The target is a nuclear transport factor 2 family protein from an unclassified Mycobacterium, possibly one domain of it.

Target sequence: MSTLQNKKVALGFFEAILSGDNESAASMLTDDCEFFFAGDLPLSGRHPAAGGLAIWGSITAAIEGEATFNFGFVTAEEDRVAIEAESFGSSGDVKFNNQYHFLVRVRDGKICQLKEYFDTLHVWEIVNPMFEGMPRAARASNLDEISGSIRR

Starting binder, a nanobody (VHH) of 121 residues: QVQLVESGGRLVQTGGSLRLSCAASGDTSNIFLMGWFRQAPGKEREFVAAIRLYSGKTYYADSVAGRFTISRDNAKNTVALQMNSLKPEDTAIYYCAANPSVRVGAEWDYWGQGTQVTVSS

In silico complex, binder last:
Amino acid sequence: MSTLQNKKVALGFFEAILSGDNESAASMLTDDCEFFFAGDLPLSGRHPAAGGLAIWGSITAAIEGEATFNFGFVTAEEDRVAIEAESFGSSGDVKFNNQYHFLVRVRDGKICQLKEYFDTLHVWEIVNPMFEGMPRAARASNLDEISGSIRR
Amino acid sequence: QVQLVESGGRLVQTGGSLRLSCAASGDTSNIFLMGWFRQAPGKEREFVAAIRLYSGKTYYADSVAGRFTISRDNAKNTVALQMNSLKPEDTAIYYCAANPSVRVGAEWDYWGQGTQVTVSS
């Protein structure tokens, strides 16, 4: 598929997620799709896609307010799409503004890997009660552990 | 930035049909929603229809549901509003709008200049 088509797949997935259309979003993922969350939060590390979607749902529920997402530059090369994004809004009296960089891999018109790099400190500050009693994740030791074949 | 250009507004008779078009130009990759608003003389601007550009899901105001159809041409970054069974109450300036948000109720960032639709008895 072209890099233009890969961009459309990745942005279409985020459109479905942000619209709350979880069935459409899930249908855009390969059966073996994995999510990766950077850092060492309890939610960090590799997850099956269903687990990653549930984590996003839990964070959204814990915020208790509304958030908006804005997308910045979108860059694609080969099977990868890199997306800048930010979120902002409020939860009660707490205002937040998080920054994200997603790296999405596309295979056969579907997403097979999604990596979320984000401000983990800011997430912790907003939703740390959600993490009560949960141990922090062990950090991945190299890119192969995170992505398998990122080095080729 | 995004720029929007409407076309197609004109005088039509009650019961007639009309197709409006809106072309978007500029950096449109992060635009998720396009739609139409209208403003009749002496009234506040009101939502008419919207479409999500990646999924194609559509939304309509109750007053136009079943009579109006919004559609998209993603290759040309163009949306259209097919208006059927037109009534005098549909007389208004119709504005194209675009939004980097997927939420129809959010404020919309980009607006066209408007095109006049007049429905005569």

The site spans a helical face (Lys7, Lys8, Leu11, Gly12, Glu15, Leu18 and Ser19) and a stretch of strand from Thr68 to Val74. Numbering is sequential along each chain, not an antibody scheme. All structures and outcomes here are computed, not measured.

## Trial 1: F32G and Y54F

The binder's Phe32, in CDR1, rests against the target's Leu11, Glu15 and Phe71. Tyr54, in CDR2, lies along Lys8, Leu11, Gly12 and Glu15, and its backbone hydrogen-bonds to Glu15. The F32G/Y54F variant is predicted to bind worse than the starting design, which is kept.

The variant cannot be placed reliably on the target. Losing the whole ring at 32 probably leaves a gap, though Tyr54's missing hydroxyl may also matter.

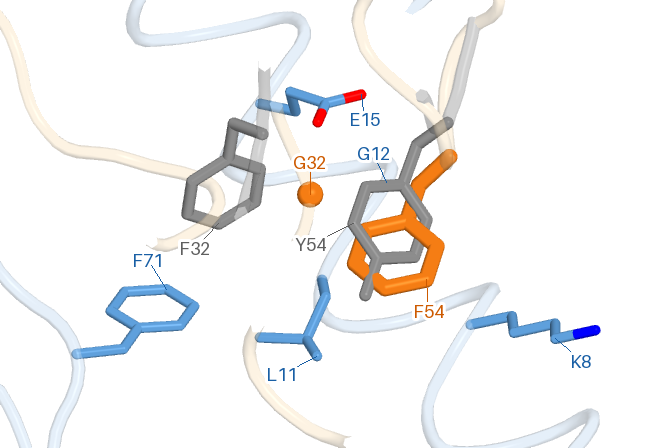
F32G and Y54F beside target Lys8, Leu11, Gly12, Glu15 and Phe71, with old side chains gray, new ones orange and target residues blue. Dashes in these pictures mark polar contacts in a single prediction; the description keeps to bonds found in a majority of the models.

## Trial 2: L53Q and R103S

The binder's Leu53 only grazes the target's Glu15, and Arg103, in CDR3, only grazes Ala67. Against the starting design, the L53Q/R103S variant is expected to bind tighter, and it becomes the best design so far.

Gln53 hydrogen-bonds to Glu15 through its backbone, while Ser103 makes no lasting contact. A better-seated CDR2 could explain the gain, but the two mutations are not separated.

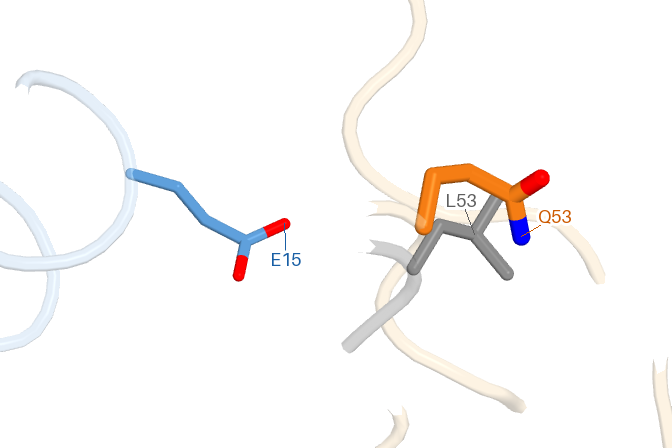
L53Q beside target Glu15.

## Trial 3: S103R and V104I

Neither Ser103 nor Val104 of the binder holds a steady contact with the target. With S103R and V104I, predicted affinity rises above that of the best design so far, and both carry forward.

The restored Arg103 forms a salt bridge with the target's Glu66 and a hydrogen bond to Thr68, while the binder's Arg52 loses its hydrogen bond to Ser19. Ile104 stays off the target. Since Arg103 hardly reached the target at the start, the mutations around it may have repositioned the loop.

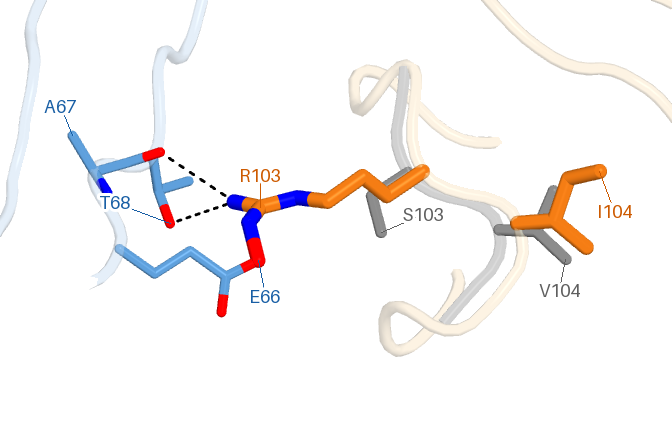
S103R and V104I near target Glu66, Ala67 and Thr68.

## Trial 4: N30D and R52L

The binder's Asn30 sits against the target's Phe71 and hydrogen-bonds to the backbone of Phe71 and Gly72. Arg52 leans on Glu15. Under N30D and R52L, the modelled interface becomes much weaker, and both are dropped.

The binder shifts, leaving Asp30 just brushing Phe71, though Leu52 still meets Glu15. Binder Ser29 loses Val74, and Arg103 loses its bond to Thr68. Aspartate cannot donate hydrogen bonds as asparagine's amide does, and leucine removes a positive charge beside Glu15, so either could be responsible.

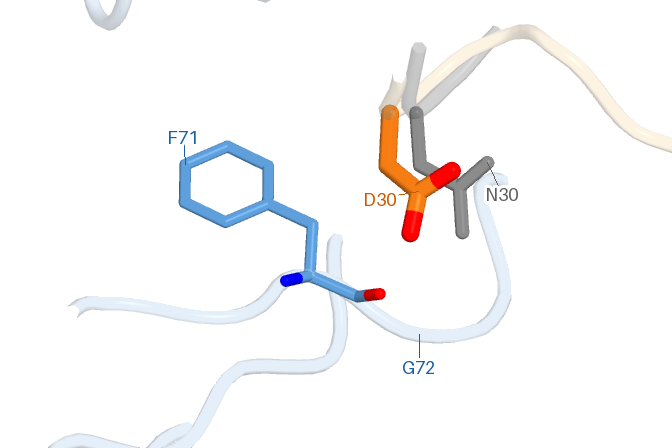
N30D beside target Phe71 and Gly72.

## Trial 5: N30Y and R52D

The same binder residues change: Asn30, bonded to the target's strand, and Arg52, next to Glu15. The N30Y/R52D variant is predicted to bind far worse than the best design so far and is discarded.

No dependable binding position emerges. Tyrosine may be too bulky for asparagine's place, and aspartate at 52 would bring like charges together.

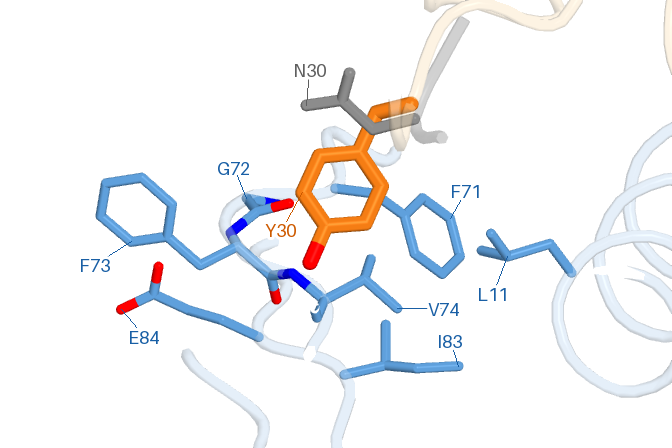
N30Y laid onto the earlier design's pose, near target Leu11, Phe71, Gly72, Phe73 and Val74.

## Trial 6: N30E and Y54Q

These mutations replace the binder's Asn30, at the target's Phe71 and Gly72, and Tyr54, which covers the helix from Lys8 to Glu15. Compared with the best design so far, the variant is expected to bind much more weakly, so neither is kept.

Its placement is again uncertain. Glutamate, like aspartate, has no side-chain donor for the strand, and glutamine lacks a broad ring to lay over the helix. Both plausibly contribute.

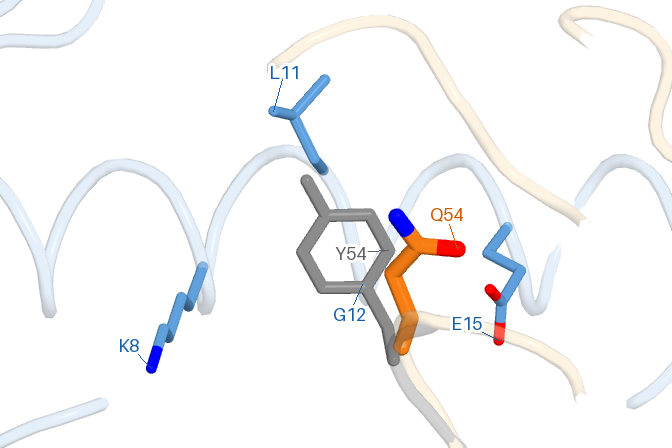
Y54Q laid onto the earlier design's pose, near target Lys8, Leu11, Gly12 and Glu15.

## Trial 7: F32M and P100V

The binder's Phe32 contacts the target's Leu11, Glu15 and Phe71, whereas Pro100 has no steady partner. With F32M and P100V, computed affinity increases, making this the best design so far.

Met32 keeps the ring's partners. Val100 nestles against Asn70 and forms a backbone-to-backbone hydrogen bond with Phe71. The binder's Ser29 also gains a hydrogen bond to Lys7, and Asn30 closes in on Gly72. Flexible methionine and the release of proline's constraint may together let the loops settle closer.

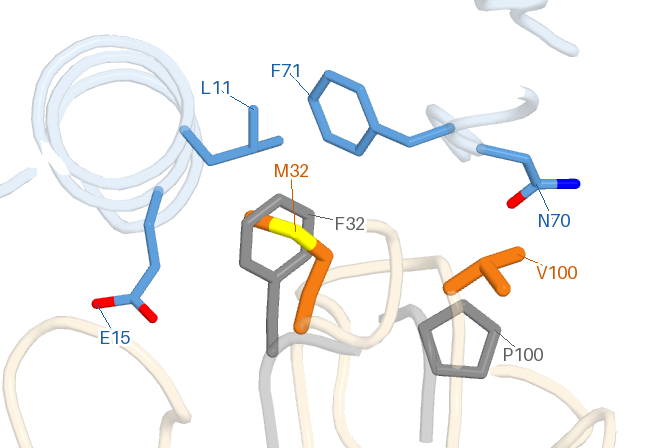
F32M and P100V with target Leu11, Glu15, Asn70 and Phe71.

## Trial 8: S29F and R103H

The binder's Ser29 hydrogen-bonds to the target's Lys7 and touches Val74, while Arg103 lies against Glu66 in a salt bridge. Under S29F and R103H, the interface is predicted to weaken, and the pair is set aside.

Phe29 meets Leu4, Lys7 and Leu11 but cannot make serine's hydrogen bond. His103 rests on Thr68 without the salt bridge. The binder's Met32 loses Leu11, suggesting that the new ring at 29 disturbs its neighbours.

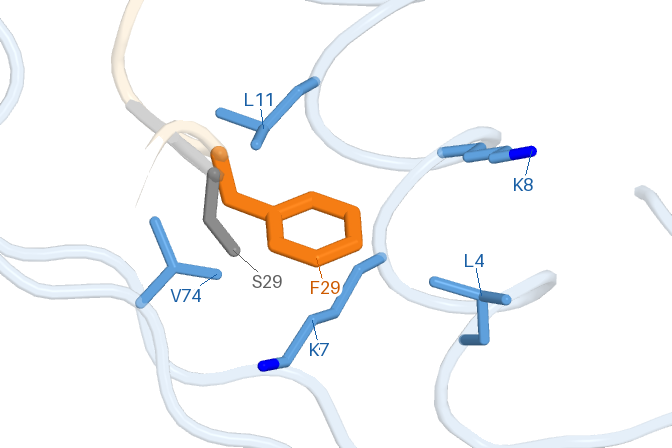
S29F among target Leu4, Lys7, Lys8, Leu11 and Val74.

## Trial 9: R103E and A106S

The binder's Arg103 is paired with the target's Glu66, and Ala106 has no lasting contact. The R103E/A106S variant is predicted to bind better and takes over as the best design so far.

Glu103 only skims Leu18 and Ala67, and Ser106 skims Thr68. These contacts do not explain the gain, but the salt bridge appears dispensable.

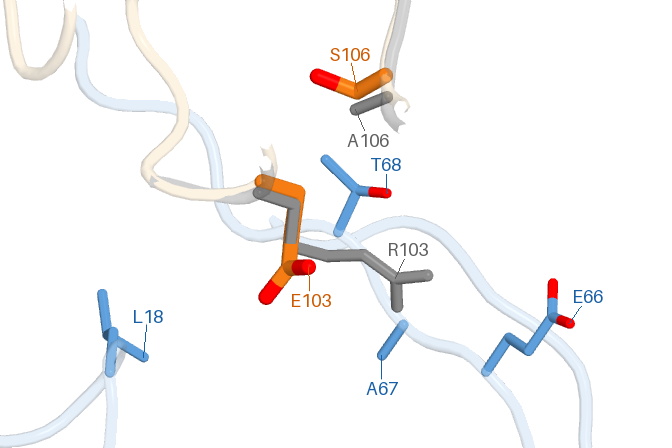
R103E and A106S near target Leu18, Glu66, Ala67 and Thr68.

## Trial 10: S29H and V102A

The binder's Ser29 engages the target's Lys7 and Val74, and Val102 sits against Glu15 and Leu18. Next to the best design so far, the S29H/V102A variant is expected to bind far more weakly, and it is not retained.

The binder moves. His29 only brushes Phe71 and Gly72, and Ala102 meets Leu18 and Ser19. Binder Asn30 lets go of Gly72, and Met32 of Leu11. Added bulk at 29, lost bulk at 102, or both probably unseat it.

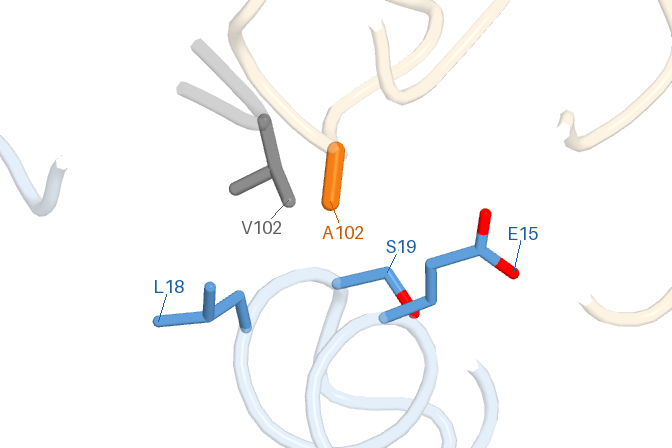
V102A beside target Glu15, Leu18 and Ser19.

## Trial 11: E103R and G105R

The binder's Glu103 lightly touches the target's Leu18 and Ala67, and Gly105 holds no steady contact. With E103R and G105R, predicted affinity falls sharply, so the best design so far stands.

Arg103 regains its salt bridge with Glu66, and Arg105 finds no partner. The contacts leave the drop unexplained.

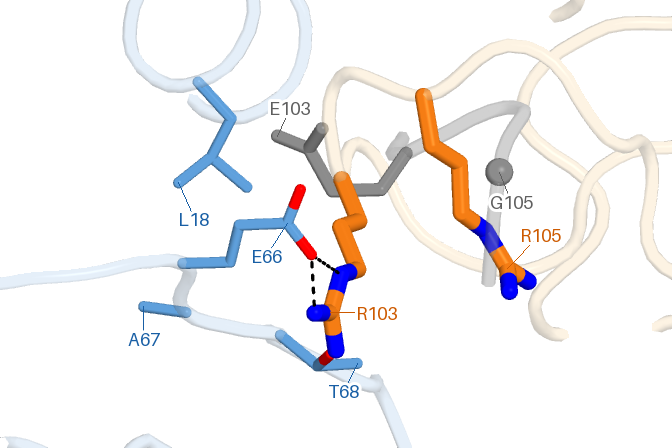
E103R and G105R near target Leu18, Glu66, Ala67 and Thr68.

## Trial 12: Y54H and S101T

The binder's Tyr54 spans the target's Lys8, Leu11, Gly12 and Glu15, and Ser101 hydrogen-bonds to the backbone of Phe69. Under Y54H and S101T, the computed interface becomes much weaker, and both are left behind.

His54 keeps the backbone bond to Glu15 but no longer reaches Lys8. Thr101 keeps serine's bond and adds contact with Thr68. Binder Ser29 loses Lys7 and Val74, and Met32 loses Leu11, so the smaller ring or the extra methyl may loosen CDR1.

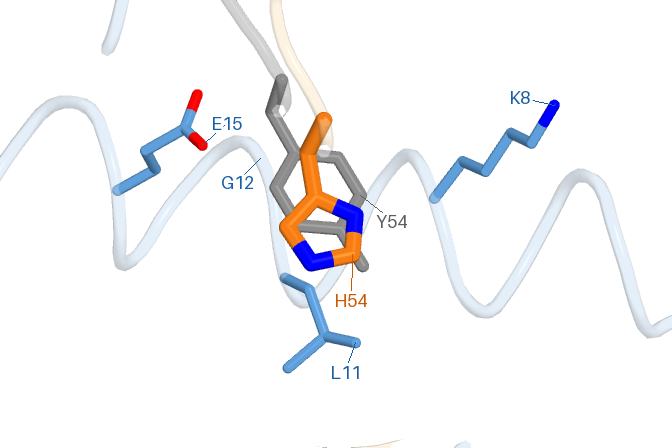
Y54H against target Lys8, Leu11, Gly12 and Glu15.

## Trial 13: S55I and V100N

The binder's Ser55 hydrogen-bonds to the target's Glu15 through both backbone and side chain. Val100 touches Asn70 and pairs with the Phe71 backbone. The S55I/V100N variant is predicted to bind far worse and is dropped.

Ile55 contacts Gly12, Glu15 and Ala16 but keeps only the backbone bond. Asn100 adds a hydrogen bond to the Phe71 backbone yet gives up Asn70, and binder Met32 loses Leu11. The new contacts apparently cannot replace serine's hydroxyl and valine's fit.

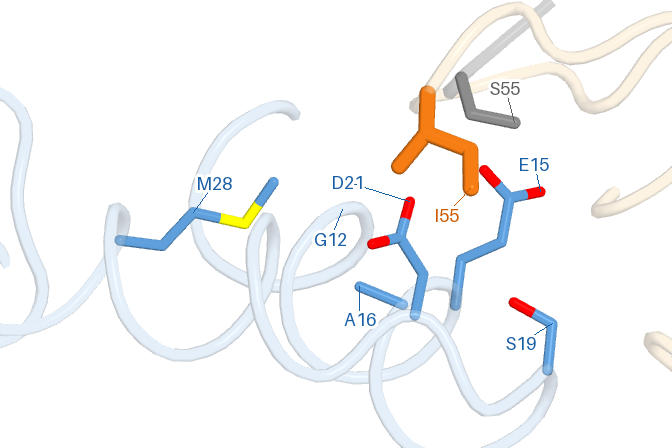
S55I near target Gly12, Glu15, Ala16 and Ser19.

## Trial 14: M32Y and V100Y

The binder's Met32 meets the target's Leu11, Glu15 and Phe71, and Val100 meets Asn70 and Phe71. Against the best design so far, the M32Y/V100Y variant is expected to bind much more weakly, and neither mutation stays.

No reliable complex is found. Two large rings probably crowd the area around Phe71, although phenylalanine did fit at 32 earlier.

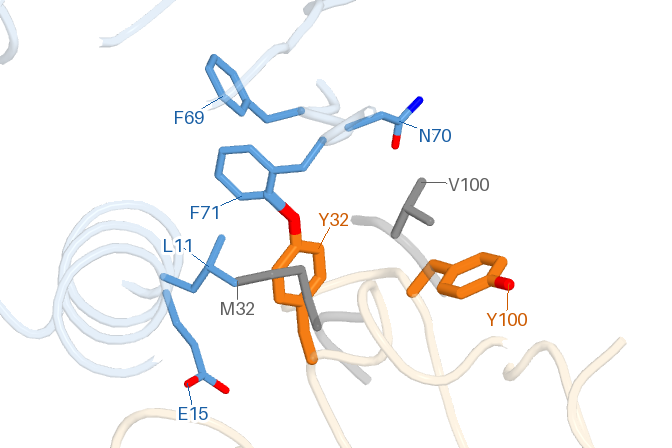
M32Y and V100Y near target Leu11, Glu15, Phe69, Asn70 and Phe71.

## Trial 15: V100P and E103R

Both mutations restore starting residues, replacing the binder's Val100, at the target's Asn70 and Phe71, and Glu103, loosely near Leu18 and Ala67. With V100P and E103R, modelled affinity decreases, and the best design so far is unchanged.

Pro100 retains the backbone bond with Phe71 but loses Asn70, which may account for some of the decline. Arg103 bridges to Glu66 and touches Thr68, again without a net gain.

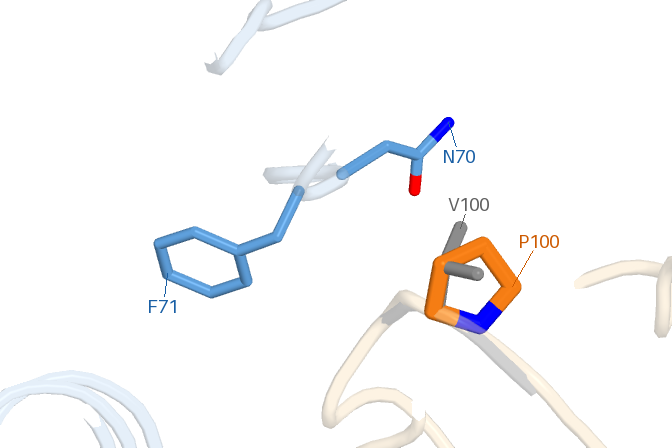
V100P beside target Asn70 and Phe71.

## Trial 16: G105R and D109S

Neither Gly105 nor Asp109, both in the binder's CDR3, makes steady contact with the target. Under G105R and D109S, the interface is predicted to strengthen, and both are kept.

Arg105 and Ser109 also stay clear of the target, so any effect is presumably indirect, through loop shape or overall charge. G105R was also part of the large predicted drop in trial 11, so its companion mutation seems to matter.

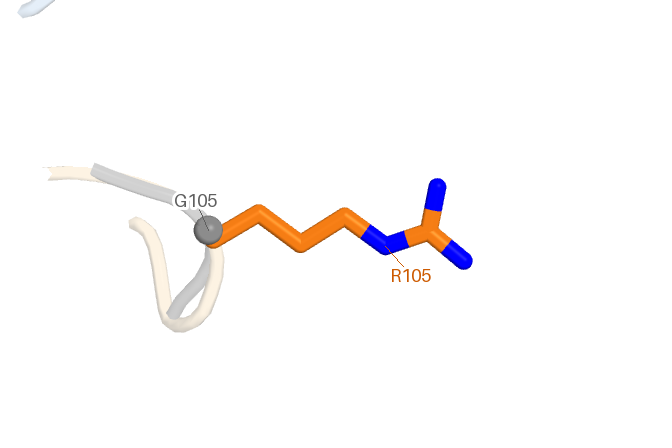
G105R, with no target residue close enough to be drawn.

## The resulting design

The best design overall comes from trial 16 and carries F32M, L53Q, P100V, R103E, V104I, G105R, A106S and D109S. It is predicted to bind far better than the start, with a confidently modelled interface.

Final sequence: QVQLVESGGRLVQTGGSLRLSCAASGDTSNIMLMGWFRQAPGKEREFVAAIRQYSGKTYYADSVAGRFTISRDNAKNTVALQMNSLKPEDTAIYYCAANVSVEIRSEWSYWGQGTQVTVSS

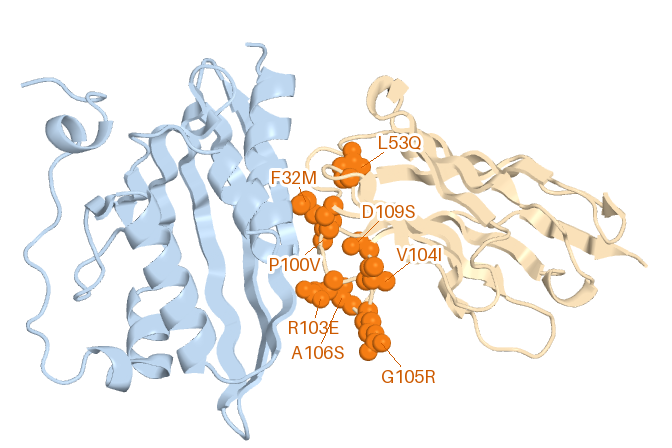
The whole final complex, with the target pale blue, the binder pale orange and side chains that differ from the start as orange spheres.

## What the target wants

Mutations came in pairs, so single-position preferences are inferences. On the target's helix, the predictions favor surrounding Glu15 with backbone hydrogen bonds from binder positions 53 to 55, a small hydroxyl at 55 and arginine at 52. They favor tyrosine at 54 over Lys8, Leu11 and Gly12, and valine at 102 against Leu18.

Toward the strand, they favor serine at 29 between Lys7 and Val74, asparagine at 30 for the backbone of Phe71 and Gly72, and valine at 100 against Asn70. A flexible hydrophobic side chain such as methionine at 32 links Leu11 to Phe71.

The predictions argue against rings at 29, acids or bulk at 30, glycine at 32, smaller side chains at 54 or 102, and tyrosines at 32 and 100 together. A salt bridge from 103 to Glu66 is no dependable gain, and the predictions favor preserving the fit around Leu11, Glu15 and Phe71 over adding contacts at its edge.